# Antibody mutations at the interface with a DUF7344 protein

The target is a DUF7344 domain-containing protein from Halobacteria.

Target sequence: MANEYRRAILDALDNAPEKTLGYDVLVERVADRVRNEDANRESAEHRQRVRVALHHTHLPKLDEARILEYEAETGHVQFVGGELEQKILTLVEPYDVDE

Starting antibody Fv, with heavy (HC) and light (LC) chains each numbered sequentially: VH: QVQLQQSGPRLVRPSQTLSLTCAISGDSVNKSMADWSWIRQSPSRGLEWLGRTKYFPPFFNEYAVSVKSRITVNPDTSRNQFTLQLNSVTPEDTALYYCARTVESDSSYGLAYWGQGTLVTVSS VL: QSALTQPASVSGSPGQSITISCTGTSSDVDELDFLTWYQQHPDKAPKVLLYYASRLASGVSSRFSGSKSGNTASLTISGLQAEDQADYHCSSIIDDSHYVFGGGTKLTVL

In silico complex, binder last:
């Protein structure tokens, strides 16, 4: 759970109504939070790379771990972890967020 | 059921462009989140993913680093197909080429639907 | 050079169990969470056997099973049959979205 993409996903869901977001909204929020690794990359290209990374890697990892449900056909993403999972996520990396 | 039918020339001369077409039936190339890929297979390299087009919307294309400077994958919604163009080919591009699609309800990591394959020879 | 390494060949007799390994050779594939196994008979396209390292694809015999430990995934075929003679490929994800394949393993049933 150290990946900045997965942390950004969970933070966005925690702040969402019913802990649920549509995929496109989630992509926008994650793109705003994660570092653009290529200084020459345009914002639109950065968003598309975030989109493919979420779809192919990060949402599937969290879904497989039963932390969220990702329905690729509809684009629905919902946090389904319990209170313990949520508390663990907020405790594991508090210093990285405040720096 | 999704079916993929390939077409295109089987012989291409060095320095020319390899072009292949994958016609789709049983689904639409612009189905949301569908991943339409090209893969090739040769004795020296084995299976090699070349690139994809994917409809979010819009279509977004990704290419393997090894061919990124020479490859284009284009969707065609009006004909319900997608194409591969590989520029400046050499004999090392001789391979059996496949188009493929992921399983819709699972992660994008399983290529479950494959075309019949097209053996392309690059030779003078 | 592929980021996934497989033995070039393995062999076994009917009724035996055999195991094919797939090892990540770089940090890009160090978790193998998205490891997929394909079976490919001559002149045919590959067919998914297992995904997520151990989940059996629909319609695939339970004689096929998968596991992983560290950077090595294993495909095990129990009760080996003549029809299992084929090439076997592993694949995974690199760069958060690109596919990579192992070099393939030719299984011979003796």
């Amino acid at each position: 759970m150290a990946n900045e993409y997965r942390r950004a996903i969970l933070d966005a869901l925690d702040n969402a109504p019913e802990k649920t977001l549509g995929y496109d909204v989630l992509v926008e929020r994650v793109a705003d939070r994660v570092r653009n690794e290529d200084a020459n990359r345009e914002s639109a290209e950065h968003r598309q790379r975030v989109r493919v990374a979420l779809h192919h890697t990060h949402l599937p990892k969290l879904d497989e771990a039963r932390i969220l449900e990702y329905e690729a056909e509809t684009g629905h993403v919902q946090f389904v972890g319990g209170e313990l999972e949520q508390k663990i996520l907020t405790l594991v990396e508090p210093y990285d967020v405040d720096e | 059921q999704v079916q993929l039918q390939q077409s295109g020339p089987r012989l291409v001369r060095p320095s020319q462009t390899l072009s292949l077409t994958c016609a789709i039936s049983g689904d639409s190339v612009n189905k949301s989140m569908a991943d339409w890929s090209w893969i090739r297979q040769s004795p020296s390299r084995g299976l090699e993913w070349l690139g994809r087009t994917k409809y979010f919307p819009p279509f977004f294309n990704e290419y393997a680093v090894s061919v990124k400077s020479r490859i284009t994958v284009n969707p065609d919604t009006s004909r319900n197909q997608f194409t591969l163009q590989l520029n400046s080919v050499t004999p090392e591009d001789t391979a059996l080429y496949y188009c493929a699609r992921t399983v819709e309800s699972d992660s994008s990591y399983g290529l479950a639907y494959w075309g019949q394959g097209t053996l392309v020879t690059v030779s003078s | 050079q592929s980021a996934l390494t497989q033995p070039a060949s393995v062999s076994g007799s009917p009724g035996q169990s055999i195991t094919i390994s797939c090892t990540g050779t770089s940090s890009d594939v160090d978790e193998l969470d998205f490891l997929t196994w394909y079976q490919q008979h001559p002149d045919k396209a590959p067919k998914v056997l297992l995904y997520y390292a151990s989940r059996l694809a629909s319609g695939v015999s339970s004689r096929f099973s998968g596991s992983k430990s560290g950077n090595t995934a294993s495909l095990t075929i129990s009760g080996l049959q003549a029809e299992d003679q084929a090439d076997y490929h592993c694949s995974s994800i690199i760069d958060d979205s690109h596919y990579v394949f192992g070099g393939g393993t030719k299984l011979t049933v003796l």

Every structure here is a computed model, and every binding outcome is predicted from such models rather than measured.

## The loops facing the target's helices

What does LC Tyr52→Asn, in CDR-L2, do to the starting design?

It is expected to reduce affinity. The tyrosine lies against target Glu64, and the much shorter asparagine probably cannot cover the same surface, though the variant cannot be placed reliably. The starting design remains the parent sequence, the best so far, on which each trial is built.

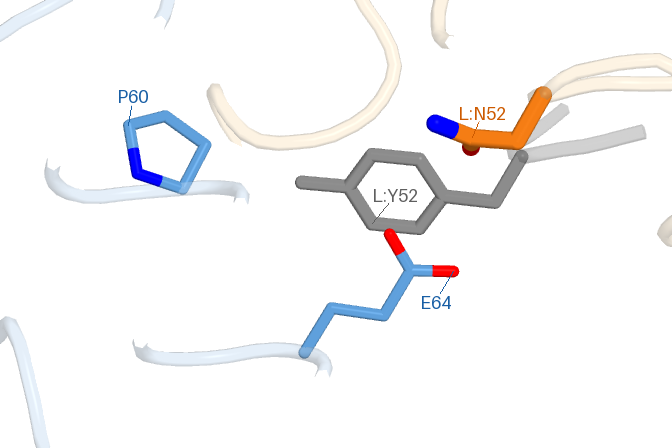
LC Tyr52→Asn, with the old side chain in gray, the new one in orange, and target Pro60 and Glu64 in blue. In every panel, a dashed line is a polar contact in that particular model; some don't hold up in repeat predictions, and the text doesn't count them.

How does HC Phe60→Leu + HC Tyr109→Asn, spanning CDR-H2 and CDR-H3, fare?

The pair gives a predicted loss and is dropped. HC Phe60 rests on target Gln48 and Val52, while HC Tyr109 covers target Pro60 and hydrogen-bonds to the backbone of target His56 and Thr57. Removing both rings plausibly costs packing, but the variant's pose is uncertain and neither mutation can be blamed alone.

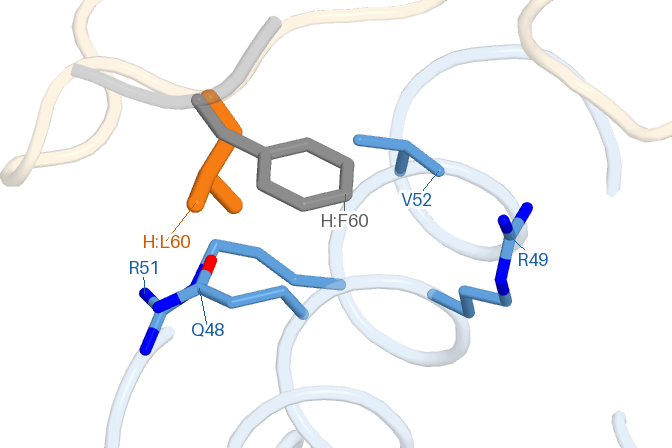
HC Phe60→Leu, laid onto the parent's pose beside target Gln48, Arg49, Arg51 and Val52.

What follows from exchanging one ring for another in CDR-H2, with HC Phe56→His?

Affinity is expected to fall, so phenylalanine stays. It sits against target Tyr23, Arg51 and Val52. No dependable complex emerges for histidine, but its smaller, more polar ring may suit this largely nonpolar contact less well.

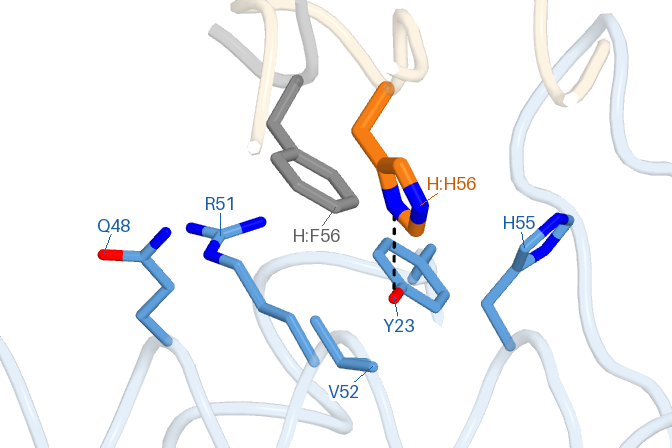
HC Phe56→His among target Tyr23, Gln48, Arg51, Val52 and His55.

In the same loop, what is the effect of HC Arg52→Asn?

This trial ends in a predicted loss, and the parent sequence stands. The long arginine side chain leans on target His56. Asparagine may lack the reach to do so, although the model is too uncertain to show where it goes.

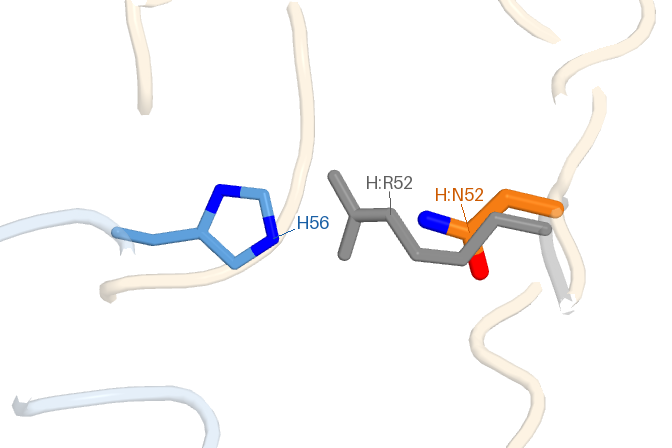
HC Arg52→Asn next to target His56.

What happens when LC Arg55→Glu reverses a charge in CDR-L2?

The reversal is expected to reduce affinity and is not kept. Arginine forms a salt bridge with target Glu64. The variant has no trustworthy pose, but in the parent's arrangement glutamate would bring two negative charges together, making repulsion a likely cause.

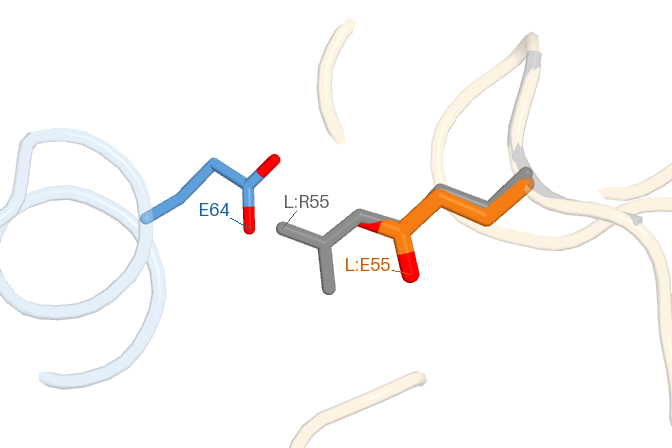
LC Arg55→Glu, superimposed on the parent's pose near target Glu64.

How does LC Phe34→Val + LC Ser97→Asn, in CDR-L1 and CDR-L3, compare with the parent sequence?

It brings a predicted loss and is set aside. LC Phe34 lies across target Thr57, Pro60 and Lys61, and LC Ser97 fits against target Val52 and His56. Valine could be too short or asparagine too bulky; with the new contacts unresolved, this trial cannot separate the two.

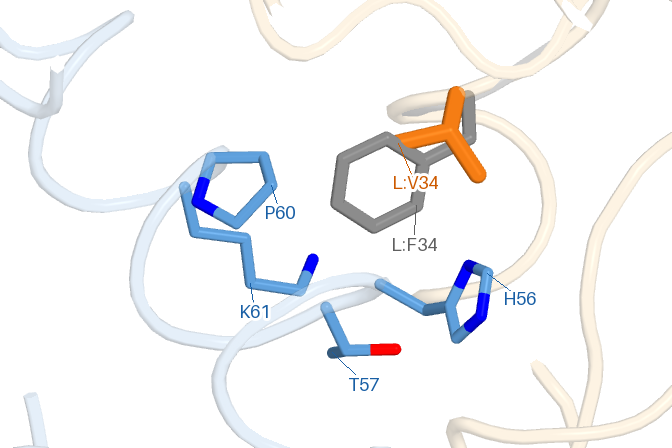
LC Phe34→Val, laid onto the parent's pose with target His56, Thr57, Pro60 and Lys61.

What comes of removing a charge from CDR-H1 with HC Asp35→Asn?

Predicted affinity drops, and aspartate is retained. It only grazes target His56, and the variant cannot be positioned with confidence, so the contacts do not explain the result.

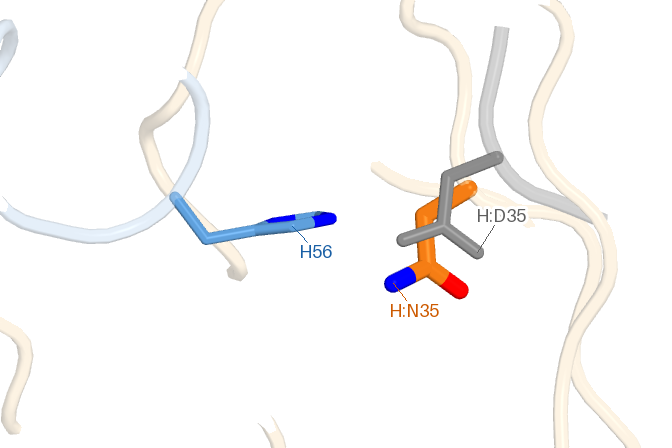
HC Asp35→Asn, overlaid on the parent's pose beside target His56.

Where does HC Met33→Phe + LC Ser97→Thr, in CDR-H1 and CDR-L3, leave the design?

Together they are expected to reduce affinity, so neither is adopted. The flexible HC Met33 nestles against target Tyr23 and His55, while LC Ser97 meets target Val52 and His56. A rigid ring or an added methyl group might crowd these sites, but the variant's geometry is unclear and either mutation could be responsible.

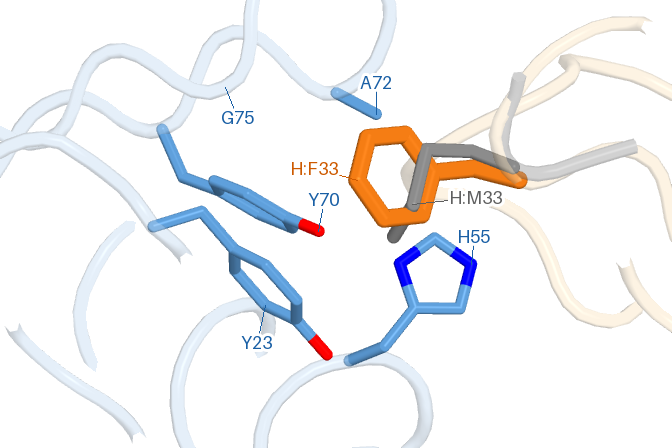
HC Met33→Phe, laid onto the parent's pose among target Tyr23, His55, Tyr70, Ala72 and Gly75.

## CDR-H2 and CDR-L2

How does CDR-H2 respond to HC Pro57→Ala?

Predicted affinity is about the same, and the parent sequence stays. Proline just brushes target Arg51, and alanine makes no lasting contact. The hydrogen bond from HC Lys54 to target His55 also disappears, which suggests that it contributes little.

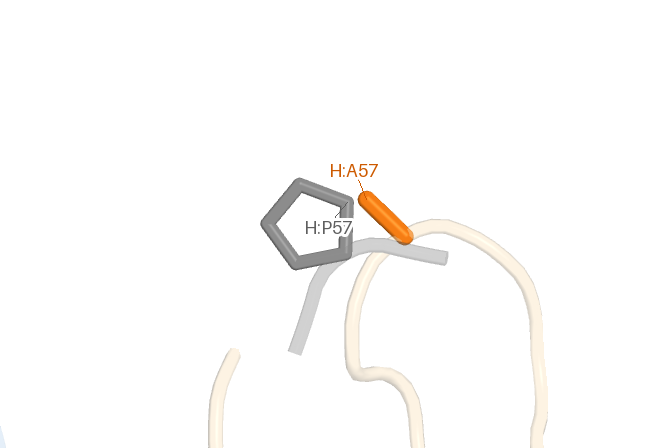
HC Pro57→Ala, with no target residue close enough to be drawn.

What about the neighboring position, with HC Phe56→Glu?

The result is a predicted loss, and the mutation is discarded. The ring that meets target Tyr23, Arg51 and Val52 is gone, and no reliable arrangement is found. Glutamate could in principle pair with target Arg51, but this result and the histidine one both suggest that nonpolar surface matters more here.

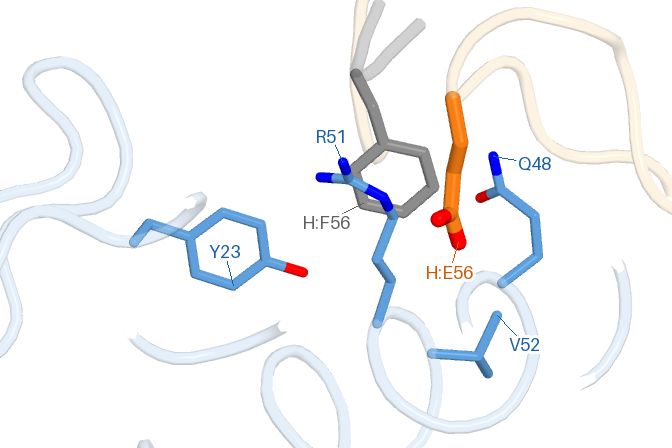
HC Phe56→Glu with target Tyr23, Gln48, Arg51 and Val52.

What does LC Arg55→Lys, a swap of basic side chains in CDR-L2, do?

It leaves expected affinity essentially unchanged, so arginine remains. Lysine makes the same salt bridge with target Glu64, and the particular shape of arginine's charged group appears unnecessary.

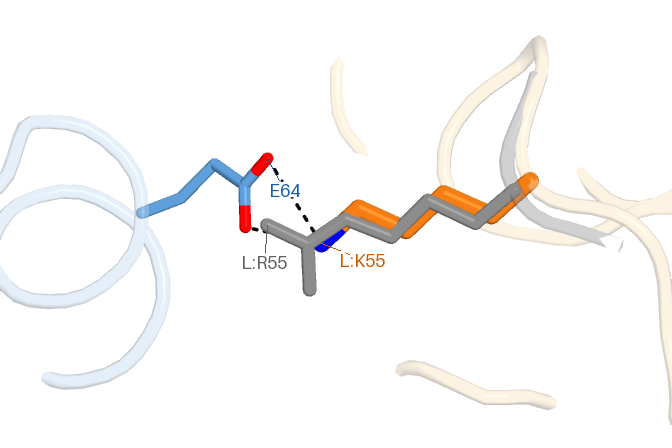
LC Arg55→Lys beside target Glu64.

How does HC Lys54→Ile, in CDR-H2, turn out?

It is expected to enhance affinity, and the variant becomes the parent sequence. Lysine lies against target His55 and hydrogen-bonds to it, whereas isoleucine only skims target Val52, His55 and His56. Elsewhere, HC Asp35 gains a hydrogen bond to target His56, and HC Phe60 reaches target Arg49. The benefit may therefore be indirect: a compact, uncharged residue could let its neighbors settle while avoiding the cost of partly burying a charge.

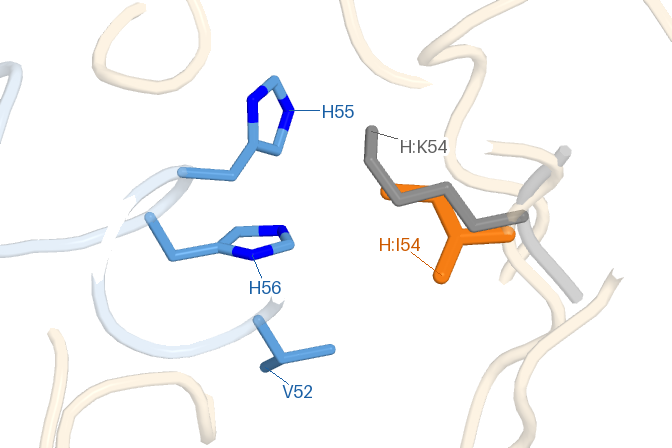
HC Lys54→Ile near target Val52, His55 and His56.

## Around target His55, His56 and Pro60

With HC Ile54 in place, what does LC Phe34→Leu do in CDR-L1?

It yields a predicted gain and is carried forward. Leucine touches target Thr57, Pro60 and Lys61 just as phenylalanine does, perhaps with an easier fit. LC Tyr52 now meets target Pro60, and HC Lys31 forms a salt bridge with target Glu73. These changes apparently outweigh two drawbacks: LC Arg55 loses its salt bridge with target Glu64, and LC Asp33 comes close to that same negative charge.

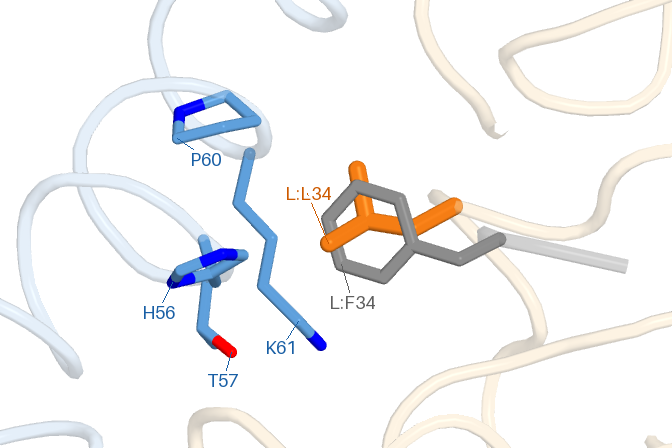
LC Phe34→Leu with target His56, Thr57, Pro60 and Lys61.

What results from HC Thr102→Phe + HC Glu104→Val, both in CDR-H3?

The pair is expected to enhance affinity and joins the parent sequence. Threonine has no stable partner, while phenylalanine presses against target His56. Glutamate sits near the like-charged target Glu73, while valine lies on target His55 and Tyr70. LC Asp30 also gains a backbone hydrogen bond to target Lys61. Added packing and relief of repulsion probably contribute, but the trial isolates neither mutation.

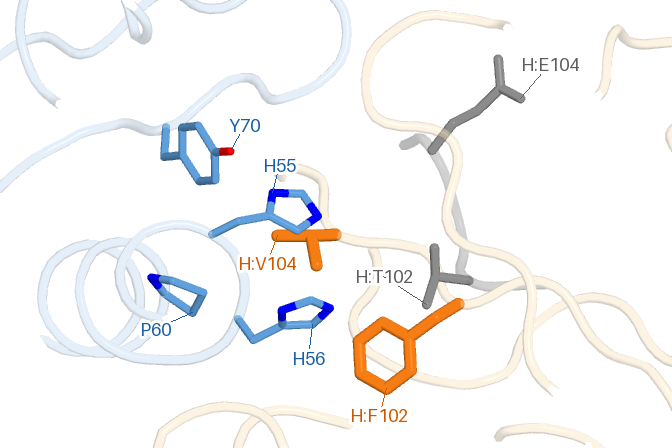
HC Thr102→Phe + HC Glu104→Val, with the old binder laid onto the new pose near target His55, His56, Pro60 and Tyr70.

What happens when HC Ile54→Tyr puts an aromatic ring into CDR-H2?

A predicted loss follows, so isoleucine stays. Its light touch on target His55 and His56 gives way to tyrosine packing against target Val52. However, HC Phe56 and HC Glu62 both lose contact with that valine, and HC Arg52 loses a hydrogen bond to target His56. The larger ring seems to make its contact by displacing its neighbors.

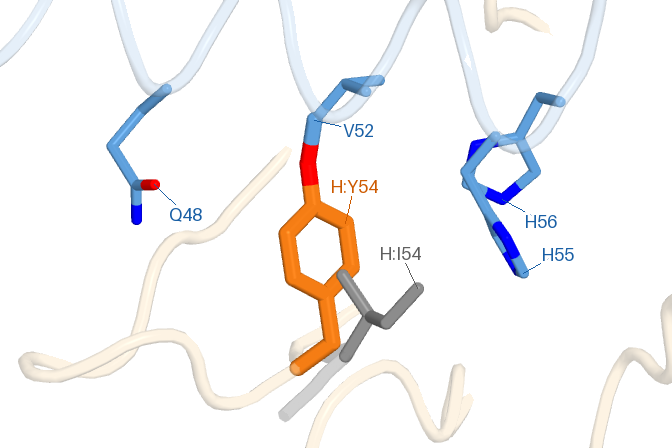
HC Ile54→Tyr among target Gln48, Val52, His55 and His56.

## The target's acidic residues and the Pro60 patch

How does LC Arg55→His, in CDR-L2, compare?

Expected affinity holds level, and the parent sequence is unchanged. Here arginine hydrogen-bonds to the backbone of target Glu64 but also lies near the positive target Arg66. Histidine hardly reaches target Glu64, and LC Tyr52 loses a hydrogen bond to target Asp63. Less repulsion may offset the lost bonds.

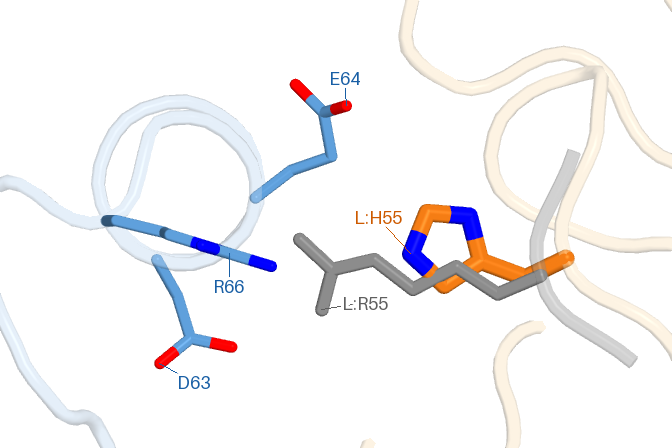
LC Arg55→His near target Asp63, Glu64 and Arg66.

What is the effect of HC Lys31→His in CDR-H1?

The prediction is neutral, and lysine is kept. Its salt bridge with target Glu73 vanishes, and histidine finds no consistent partner. The bridge seems to be worth little, as is common when water competes for both charges.

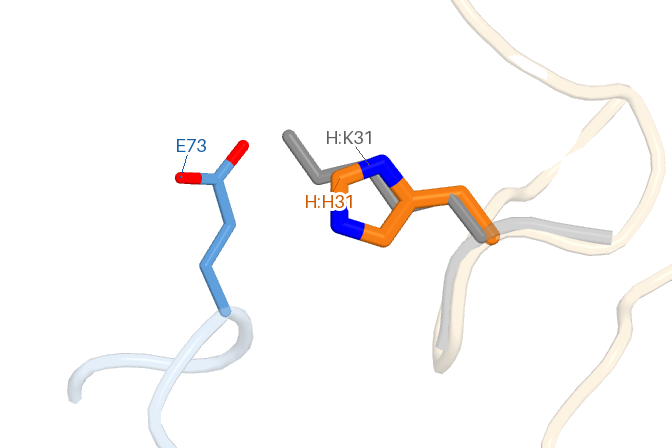
HC Lys31→His beside target Glu73.

What does LC Leu34→Gln, in CDR-L1, do?

It is expected to reduce affinity sharply and is rejected. Of leucine's contacts with target Thr57, Pro60 and Lys61, glutamine keeps only the last, while adding a hydrogen bond to the backbone of target His56. LC Tyr52 loses its hydrogen bond to target Asp63, and LC Asp96 trades its backbone hydrogen bond to target Thr57 for packing. New packing by LC Asp33 and LC Ile93 does not compensate, nor does separating LC Asp33 from target Glu64. The likely problem is a polar amide where the target offers nonpolar surface.

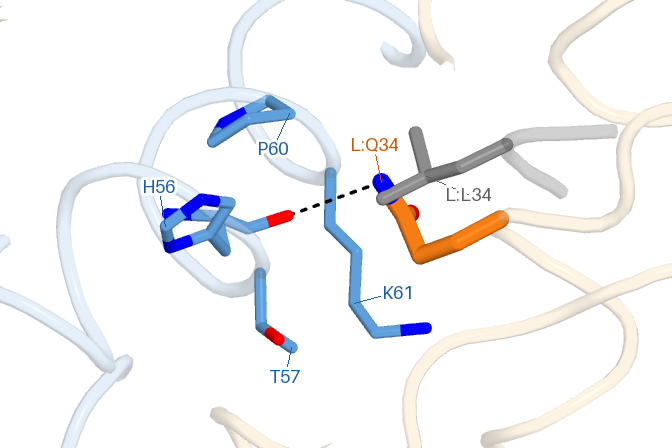
LC Leu34→Gln with target His56, Thr57, Pro60 and Lys61.

## The whole interface

The best design carries HC Lys54→Ile + HC Thr102→Phe + HC Glu104→Val + LC Phe34→Leu. It shows a large predicted gain over the start, and its interface is modeled with confidence.

Final sequence: VH: QVQLQQSGPRLVRPSQTLSLTCAISGDSVNKSMADWSWIRQSPSRGLEWLGRTIYFPPFFNEYAVSVKSRITVNPDTSRNQFTLQLNSVTPEDTALYYCARFVVSDSSYGLAYWGQGTLVTVSS VL: QSALTQPASVSGSPGQSITISCTGTSSDVDELDLLTWYQQHPDKAPKVLLYYASRLASGVSSRFSGSKSGNTASLTISGLQAEDQADYHCSSIIDDSHYVFGGGTKLTVL

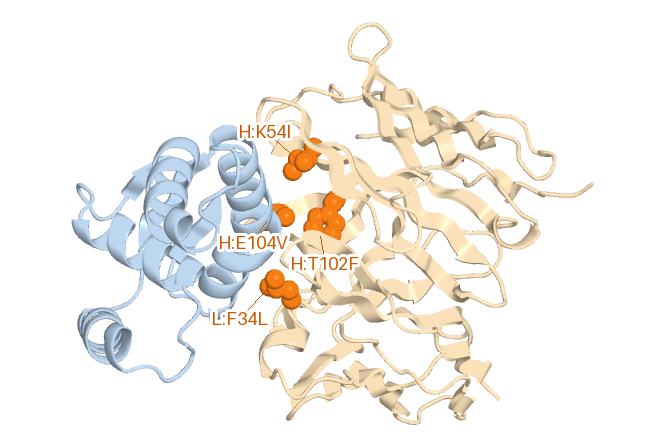
The final complex, with the target in pale blue, the binder in pale orange and the side chains that differ from the start as orange spheres.

The predictions favor nonpolar coverage of the target's helical surface from Val52 to Lys61, with side chains sized to fit. That means phenylalanine at HC 56, compact isoleucine at HC 54 and leucine at LC 34. As a pair, HC Phe102 and Val104 extend this coverage over target His55, His56 and Tyr70.

They also favor keeping HC Asp35 and Arg52, which hydrogen-bond to target His56 in the final model, and LC Tyr52, which spans target Pro60, Asp63 and Glu64. HC Met33, Phe60 and Tyr109 and LC Ser97 look worth preserving, although they are tested only in pairs.

Positive charges at HC 31 and LC 55 appear dispensable. The changes to avoid are an acid at LC 55 facing target Glu64, polar side chains at HC 56 or LC 34, and a bulky ring at HC 54.